Side-chain swaps in a minibinder against an RlpA-like double-psi beta-barrel protein

The target, an RlpA-like double-psi beta-barrel domain-containing protein from Agaricales: MTTTIFPPSVASTPIDLDKPGPKPIELEPEKRTTHTGRGTWFYPGLGNCGQENTVNDPIIAIPETLYDQNGGSNCGQWIHITDVSTGKVAYGRTADSCPGCGSGDLDMSPEVFQQFTDLSVGEISISWYFLPQGESPPS

The starting design, a 77-residue minibinder: SKEVFREKVKLREETKAVIERIFEVIETKGITVTEENEKLILRRARMVFYHGGALTVKELKAILEEMKELLAELEAQ

The two are predicted to dock like this:
Amino acid sequence: MTTTIFPPSVASTPIDLDKPGPKPIELEPEKRTTHTGRGTWFYPGLGNCGQENTVNDPIIAIPETLYDQNGGSNCGQWIHITDVSTGKVAYGRTADSCPGCGSGDLDMSPEVFQQFTDLSVGEISISWYFLPQGESPPS
Amino acid sequence: SKEVFREKVKLREETKAVIERIFEVIETKGITVTEENEKLILRRARMVFYHGGALTVKELKAILEEMKELLAELEAQ
């Protein structure tokens, strides 16, 4: 009997878009939450948002706790990211959750992280916020 | 820093090897693992194989020791 050891590509739960969402948010024109934390990088694969991603896709894994609190509703939502030490800005699209991330941390595809610095740096300090649902970064 | 990154790379590779060995032992010995251990192994594998760069050196060391202890228990069966 042959059993193959395979790298885990375990998405915890498929997105169920029919679930009742969180209670309605009172929206104000300029409201957004700014997060601060560590920016790291990972080799993408099949993410929690249900799509296969590659190193060249500009994608982000957000903290698992935040992903779960929002019921997966952040999938596809763009994020504005600033490297605190340099002021450089890049954008990434939410495509996964990161169980090792603390509050305010992001795990980035190489495409996104390399806009800030070399992968060998490993970790940078970041400030970030979600763009409104459905909004894309500036062209 | 580059020094922390290199230490994390080494720890991550060592931890991956232990997790891979756990899967191999389970298969070759035909071990039925508990639901608790199955969930633990799969969660640690996801953390290390896909998001290991997000873990601190301290967290990687803790996971490595956790997985070594589990491997020793499985090898003893």
């Amino acid at each position: 009997m042959t059993t193959t050891i395979f790298p885990p590509s375990v998405a915890s739960t498929p997105i169920d878009l029919d679930k009742p969402g969180p209670k309605p948010i009172e929206l104000e024109p300029e409201k957004r939450t700014t997060h601060t934390g560590r920016g790291t990088w990972f080799y993408p694969g099949l993410g929690n948002c249900g799509q296969e991603n590659t190193v060249n896709d500009p994608i982000i894994a957000i903290p698992e706790t935040l992903y779960d609190q929002n019921g997966g509703s952040n999938c596809g939502q763009w994020i504005h990211i600033t490297d605190v030490s340099t002021g450089k800005v890049a954008y990434g699209r939410t495509a996964d959750s990161c169980p090792g991330c603390g509050s305010g941390d992001l795990d980035m595809s190489p495409e996104v992280f390399q806009q800030f610095t070399d992968l060998s740096v490993g970790e940078i300090s970041i400030s970030w916020y979600f763009l409104p649902q459905g909004e894309s970064p500036p062209s | 820093s580059k020094e922390v990154f290199r230490e994390k790379v080494k720890l991550r590779e060592e931890t991956k090897a232990v997790i891979e060995r756990i899967f191999e032992v389970i298969e070759t010995k035909g071990i039925t693992v508990t639901e608790e251990n199955e969930k633990l192994i799969l969660r640690r594998a996801r953390m290390v194989f896909y998001h290991g760069g997000a873990l601190t050196v301290k967290e990687l060391k803790a996971i490595l020791e956790e997985m070594k202890e589990l491997l020793a228990e499985l090898e003893a069966q």

The site combined the target's strand residues R38, D96, S97 and D107 with loops at F42–G45 and P99–C101, and helical patches at E64 and S120. The binder met it with helix 1, helix 2 and the loop that follows. All structures and binding outcomes here were computed, and none was measured.

1. The first candidate carried E69A in binder helix 3, where the glutamate had no lasting contact with the target. Predicted binding was steady. The alanine made no contact either, as suits a position outside the interface, and the swap was not kept.

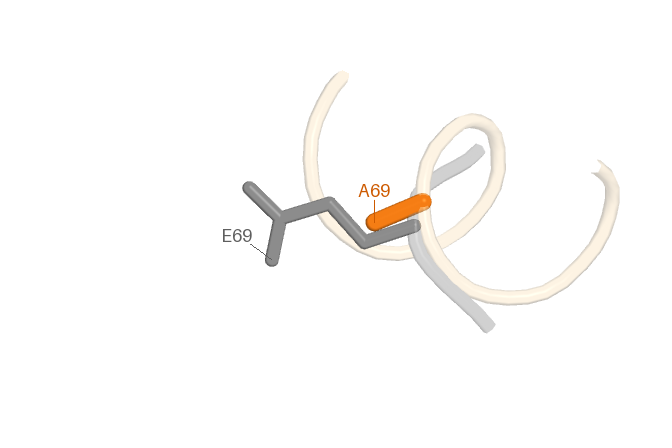
Binder swap E69A, old side chain gray and new orange, with no target residue (blue in other close-ups) near enough to draw. Each close-up shows one of several predicted models, with close polar atoms joined by dashes; the text goes by what most predictions agree on, which may be fewer bonds.

2. Next came R46N and H51K. Binder R46, in helix 2, had formed a salt bridge with target D96, hydrogen-bonded to N48 and S97, and leaned on P99. Binder H51, in the following loop, had nestled against target F42, C98 and P99 while hydrogen-bonding to D107 and the S97 backbone. In silico, affinity declined steeply, and the start was retained. No reliable binding mode emerged. Asparagine lacks arginine's reach and charge, and lysine cannot mimic a ring, so either swap could have been responsible.

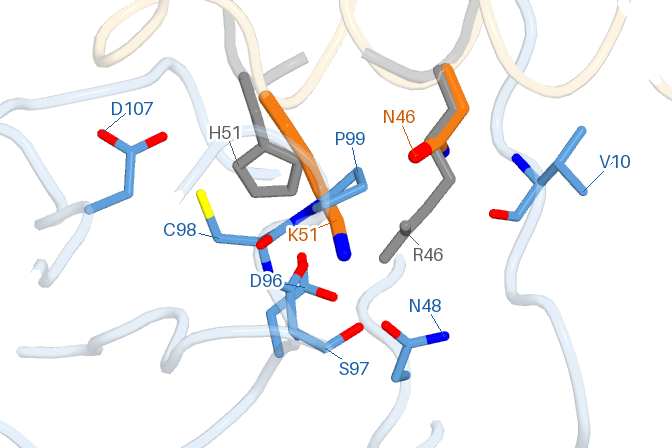
Binder swaps R46N and H51K, overlaid on the earlier pose beside target N48, D96, S97, P99 and D107.

3. This candidate combined E3A and F5N in helix 1 with Y50M in helix 2. Binder E3 had no regular partner, F5 had rested on target W41, S120 and G122, and binder Y50 had grazed target F42 and Y43. The predicted outcome was a large improvement, making this the best design so far. Binder A3 and N5 made no lasting contacts, but M50 lay against target F42 and P44 and formed a backbone-to-backbone hydrogen bond with Y43. The slimmer, flexible methionine may have let the main chains meet, although no swap was tested alone.

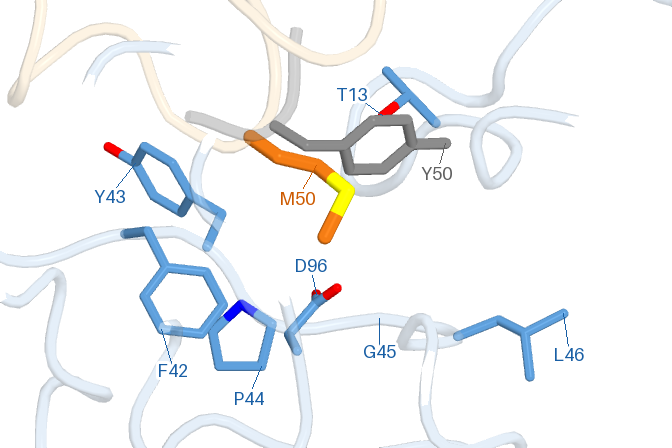
Binder swap Y50M with target F42, Y43, P44 and G45.

4. G52P replaced a binder loop glycine that had no stable contact. Introducing it kept predicted affinity about the same, and it was set aside. The binder shifted: P52 met target Y43 and binder A54 met target G100 and C101, while binder F23 left target F6. The gains and the loss may have cancelled.

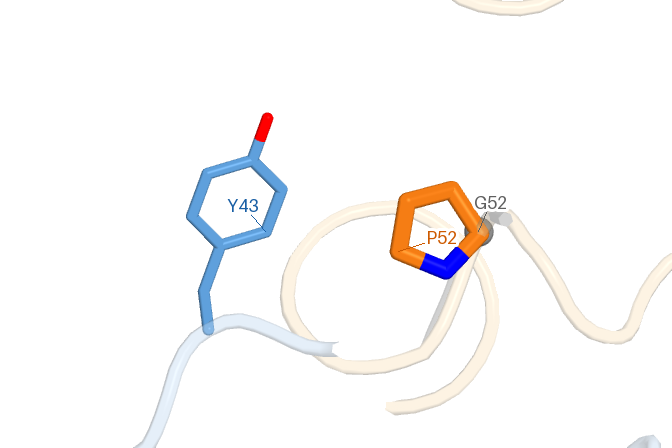
Binder swap G52P beside target Y43.

5. R12K and R46Y were made together. Binder R12, in helix 1, had brushed target Y43, while binder R46 had bonded to target N48, D96 and the S97 backbone. The modelled hold was much looser, and both swaps were dropped. Binder K12 found no partner. Y46 hydrogen-bonded to target D96 and S97 and touched P99, and binder H51 gained a bond to target D96. However, the salt bridge was gone, and binder M50 lost its contacts with target Y43 and P44. A neutral ring probably served this acidic spot poorly.

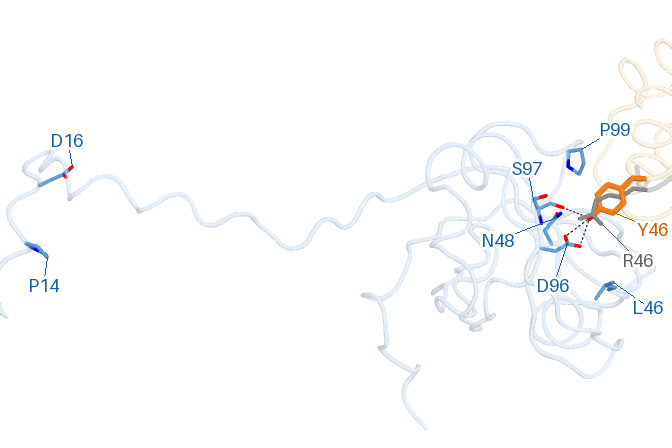
Binder swap R46Y among target N48, D96, S97 and P99.

6. V33T altered a binder loop valine that had skimmed target I5. Predicted binding stayed level, so valine remained. The threonine had no persistent contact, suggesting that this edge of the interface contributed little.

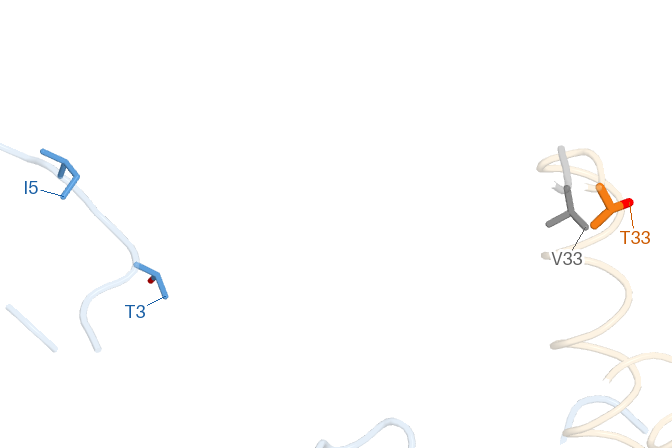
Binder swap V33T near target T3 and I5.

7. I26R, L42M and H51A came next. Binder I26, in helix 1, had scarcely reached target I5, and binder L42, in helix 2, had no partner. H51 had sat among target F42, C98 and P99, bonded to S97 and D107. For this candidate, computed binding was far lower, and it was discarded. It could not be placed reliably on the target. Losing the histidine's ring and hydrogen bonds seemed the likeliest cause, though the other swaps may have contributed.

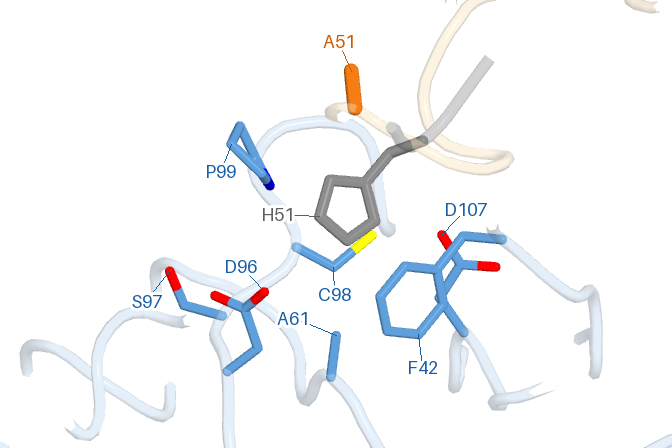
Binder swap H51A with target F42, S97, C98, P99 and D107.

8. R12A and V33R changed binder residues that had only glanced off target Y43 and I5, respectively. In silico, affinity was on par with the best design so far, which stayed in place. Neither new side chain engaged the target, so those marginal contacts appeared dispensable in this pose.

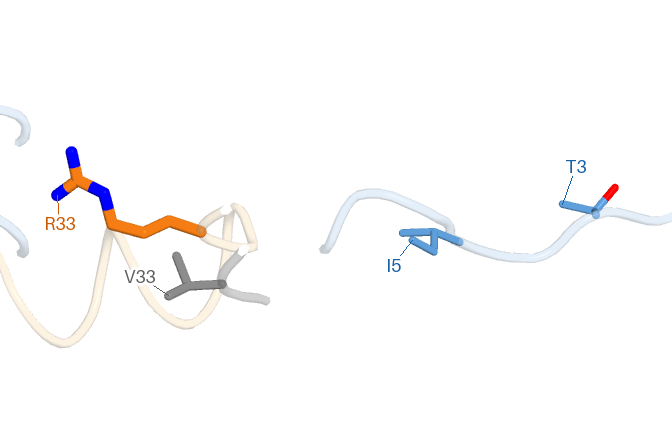
Binder swap V33R near target T3 and I5.

9. F49L trimmed a binder helix 2 residue that had lightly touched target Y43. The predicted outcome was an improvement, and the swap was carried forward. Leucine touched target Y43 just as lightly, but the binder repositioned. Its K2 reached target V121, and its N5 met target G122 and hydrogen-bonded to the S120 backbone, while its F23 left target F6. The benefit was probably indirect, with the smaller side chain letting helix 1 settle.

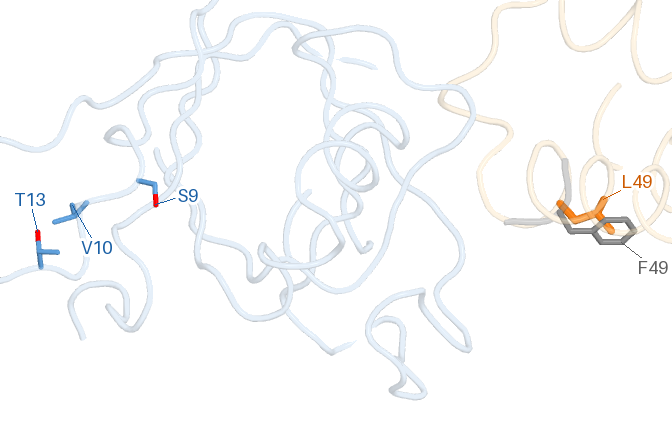
Binder swap F49L near target S9, V10 and T13.

10. L49F and M50Y restored two starting residues. Binder L49 had grazed target Y43, while binder M50 had covered target F42, P44 and G45 and shared a main-chain hydrogen bond with Y43. Introducing the pair sharply lowered predicted affinity, so neither was kept. In a shifted pose, binder F49 and Y50 turned to target P8 and to T13 and P14, respectively, and helix 1 lost contacts with target Y43, V121 and G122. The aromatic rings apparently favored a less productive seat against the target's N-terminal stretch.

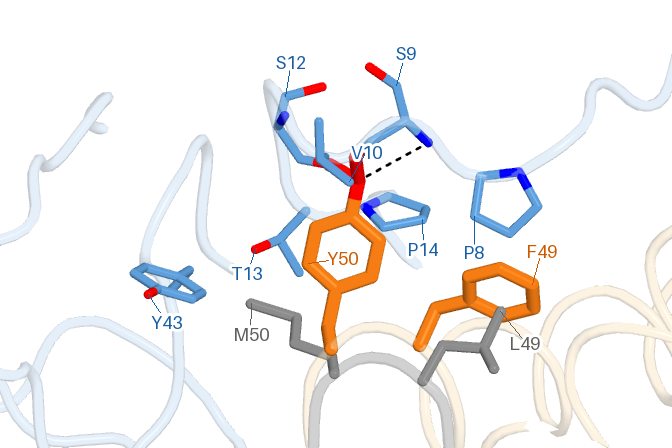
Binder swaps L49F and M50Y, with the old binder overlaid on the new pose, near target P8, T13, P14 and Y43.

11. This candidate paired M50N with G52P. Binder M50 had lain along the target's F42–G45 loop, and binder G52 had no partner. The modelled hold was tighter, and this became the best design so far. Binder N50 kept the main-chain bond to target Y43 and added a side-chain bond to that backbone. Binder P52 rested on target Y43, and binder A54 gained target C101. A short amide suits an exposed loop backbone. Since G52P alone had been neutral in an earlier design, asparagine or the combination probably explained the gain.

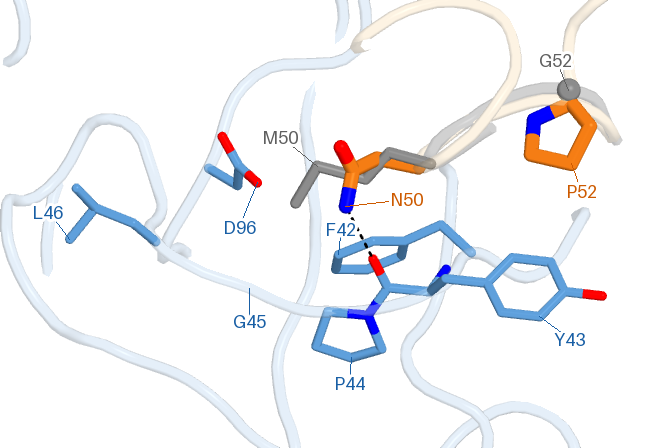
Binder swaps M50N and G52P with target F42, Y43, P44 and G45.

12. R12V, R46H and P52W followed. Binder R12 and P52 had both pressed against target Y43. Binder R46 had salt-bridged target E64 and D96 while also engaging N48, S97 and P99. Predicted binding dropped heavily, and the candidate was abandoned. No trustworthy pose remained to inspect. A short, mostly neutral histidine seemed unlikely to span both carboxylates, though the other swaps could also have mattered.

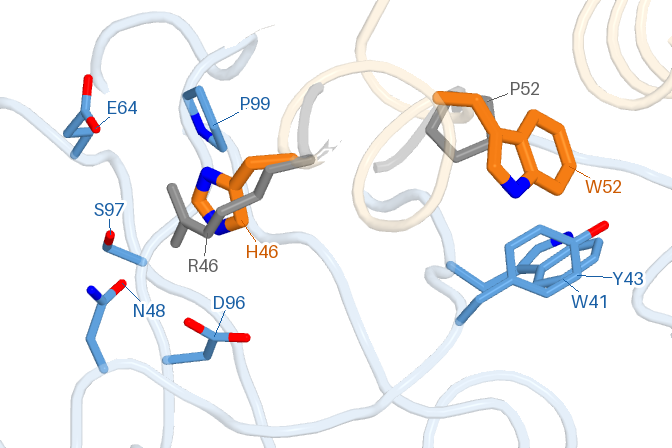
Binder swaps R46H and P52W, overlaid on the earlier pose with target Y43, N48, E64 and D96.

13. R12K, R46T and P52V revisited the same binder positions, with 12 and 52 against target Y43 and 46 between target E64 and D96. For these swaps, predicted binding was much lower, and none was retained. The placement was again uncertain. Failure despite milder swaps at 12 and 52 pointed toward the loss of R46, without isolating it.

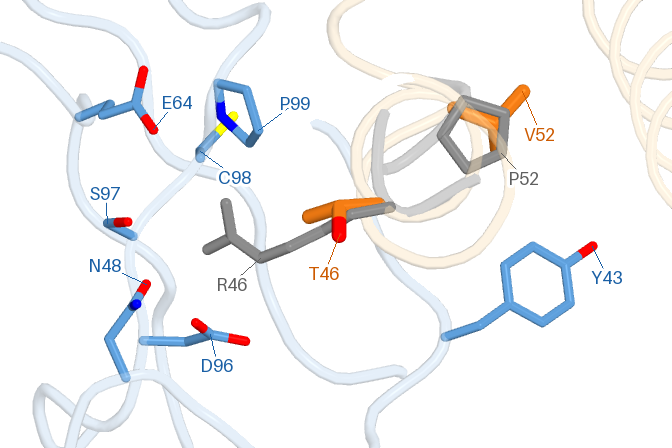
Binder swaps R46T and P52V, overlaid on the earlier pose with target Y43, E64, D96 and S97.

14. Another candidate carried R43Y, R46H and A54Q. In helix 2, binder R43 had paired with target E64, and binder R46 with target E64 and D96. Binder loop residue A54 had tucked against target G100 and C101, its backbone hydrogen-bonded to R38. In silico, affinity fell far below the best design so far, which was kept. No dependable complex formed. Lost charge pairing and crowding at position 54 were both plausible causes.

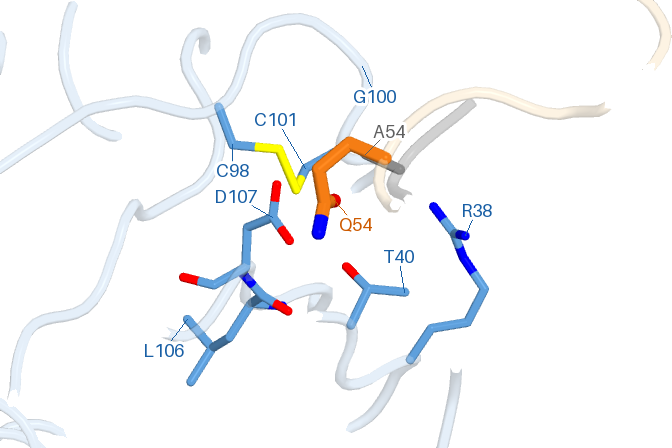
Binder swap A54Q, overlaid on the earlier pose with target R38, T40, G100 and C101.

15. A54L alone replaced the binder alanine that had contacted target R38, G100 and C101. The predicted outcome was a large decline, so alanine stayed. The candidate had no well-defined pose. The methyl group had fitted closely against the target loop, which probably left no room for leucine.

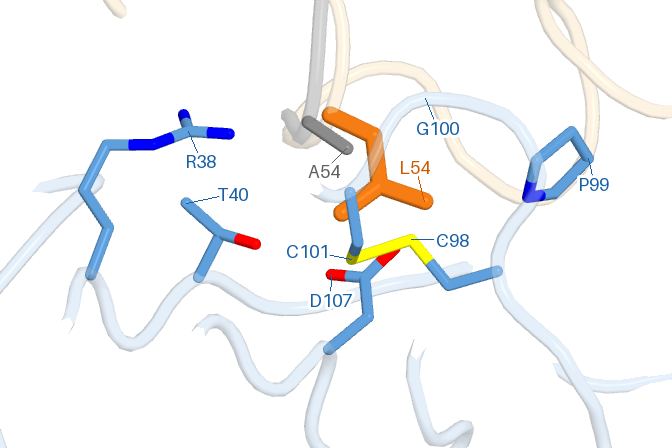
Binder swap A54L, overlaid on the earlier pose with target R38, G100, C101 and D107.

16. R12Y exchanged the binder arginine that had lain against target Y43. Introducing it greatly lowered predicted affinity, and it was rejected. The tyrosine hardly reached target Y43, and the binder moved, its K2 losing target S120 and V121 and its N5 no longer resting on S120. Alanine had been tolerated here in an earlier design, so either the rigid ring displaced helix 1 or the arginine had become more useful as the pose changed.

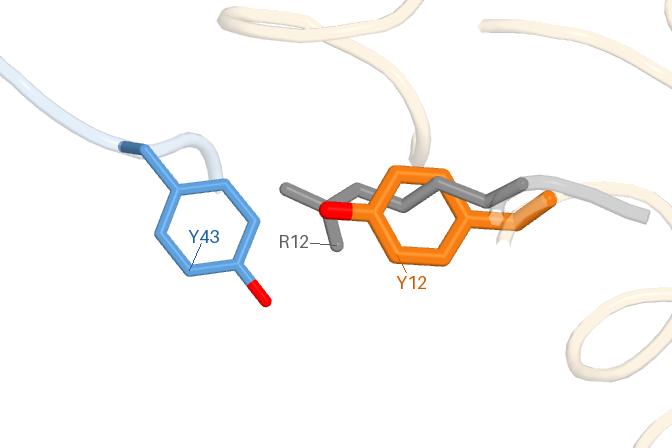
Binder swap R12Y beside target Y43, with the old binder overlaid on the new pose.

The best design overall was candidate 11, carrying E3A, F5N, F49L, Y50N and G52P relative to the start. It was predicted to bind far better than the start, with a confidently modelled interface.

Its sequence: SKAVNREKVKLREETKAVIERIFEVIETKGITVTEENEKLILRRARMVLNHPGALTVKELKAILEEMKELLAELEAQ

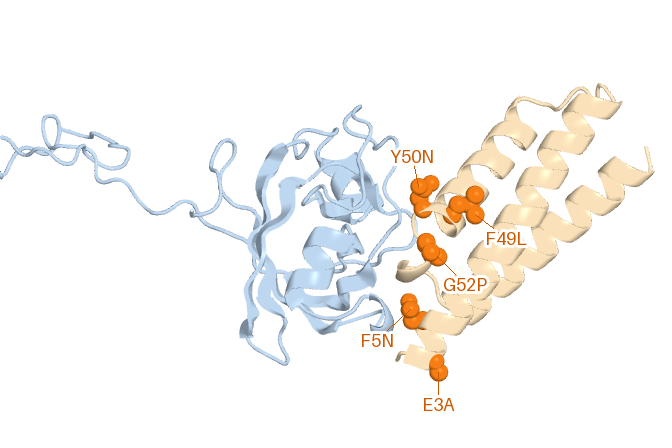
The final complex, target pale blue and binder pale orange, with side chains that differ from the start as orange spheres.

The predictions favored an interface built on helix 2 and the following loop. Binder R46 supplied a long, positive side chain for target E64 and D96, with binder R43 also pairing with E64. Binder H51 supplied a compact, hydrogen-bonding ring among target F42, S97, P99 and D107. Every candidate replacing R46 or H51 fared far worse, although each carried other swaps too.

Around that core, the predictions favored modest side chains on the binder: leucine at 49, asparagine at 50 to bond with the target Y43 backbone, accompanied by proline at 52, and alanine at 54 against target G100 and C101. They also favored helix 1 seated with K2 and N5 on target S120–G122, and binder R12 on target Y43. The things to avoid were aromatic rings at binder positions 12, 49 and 50, extra bulk at 54, and losing R46 or H51.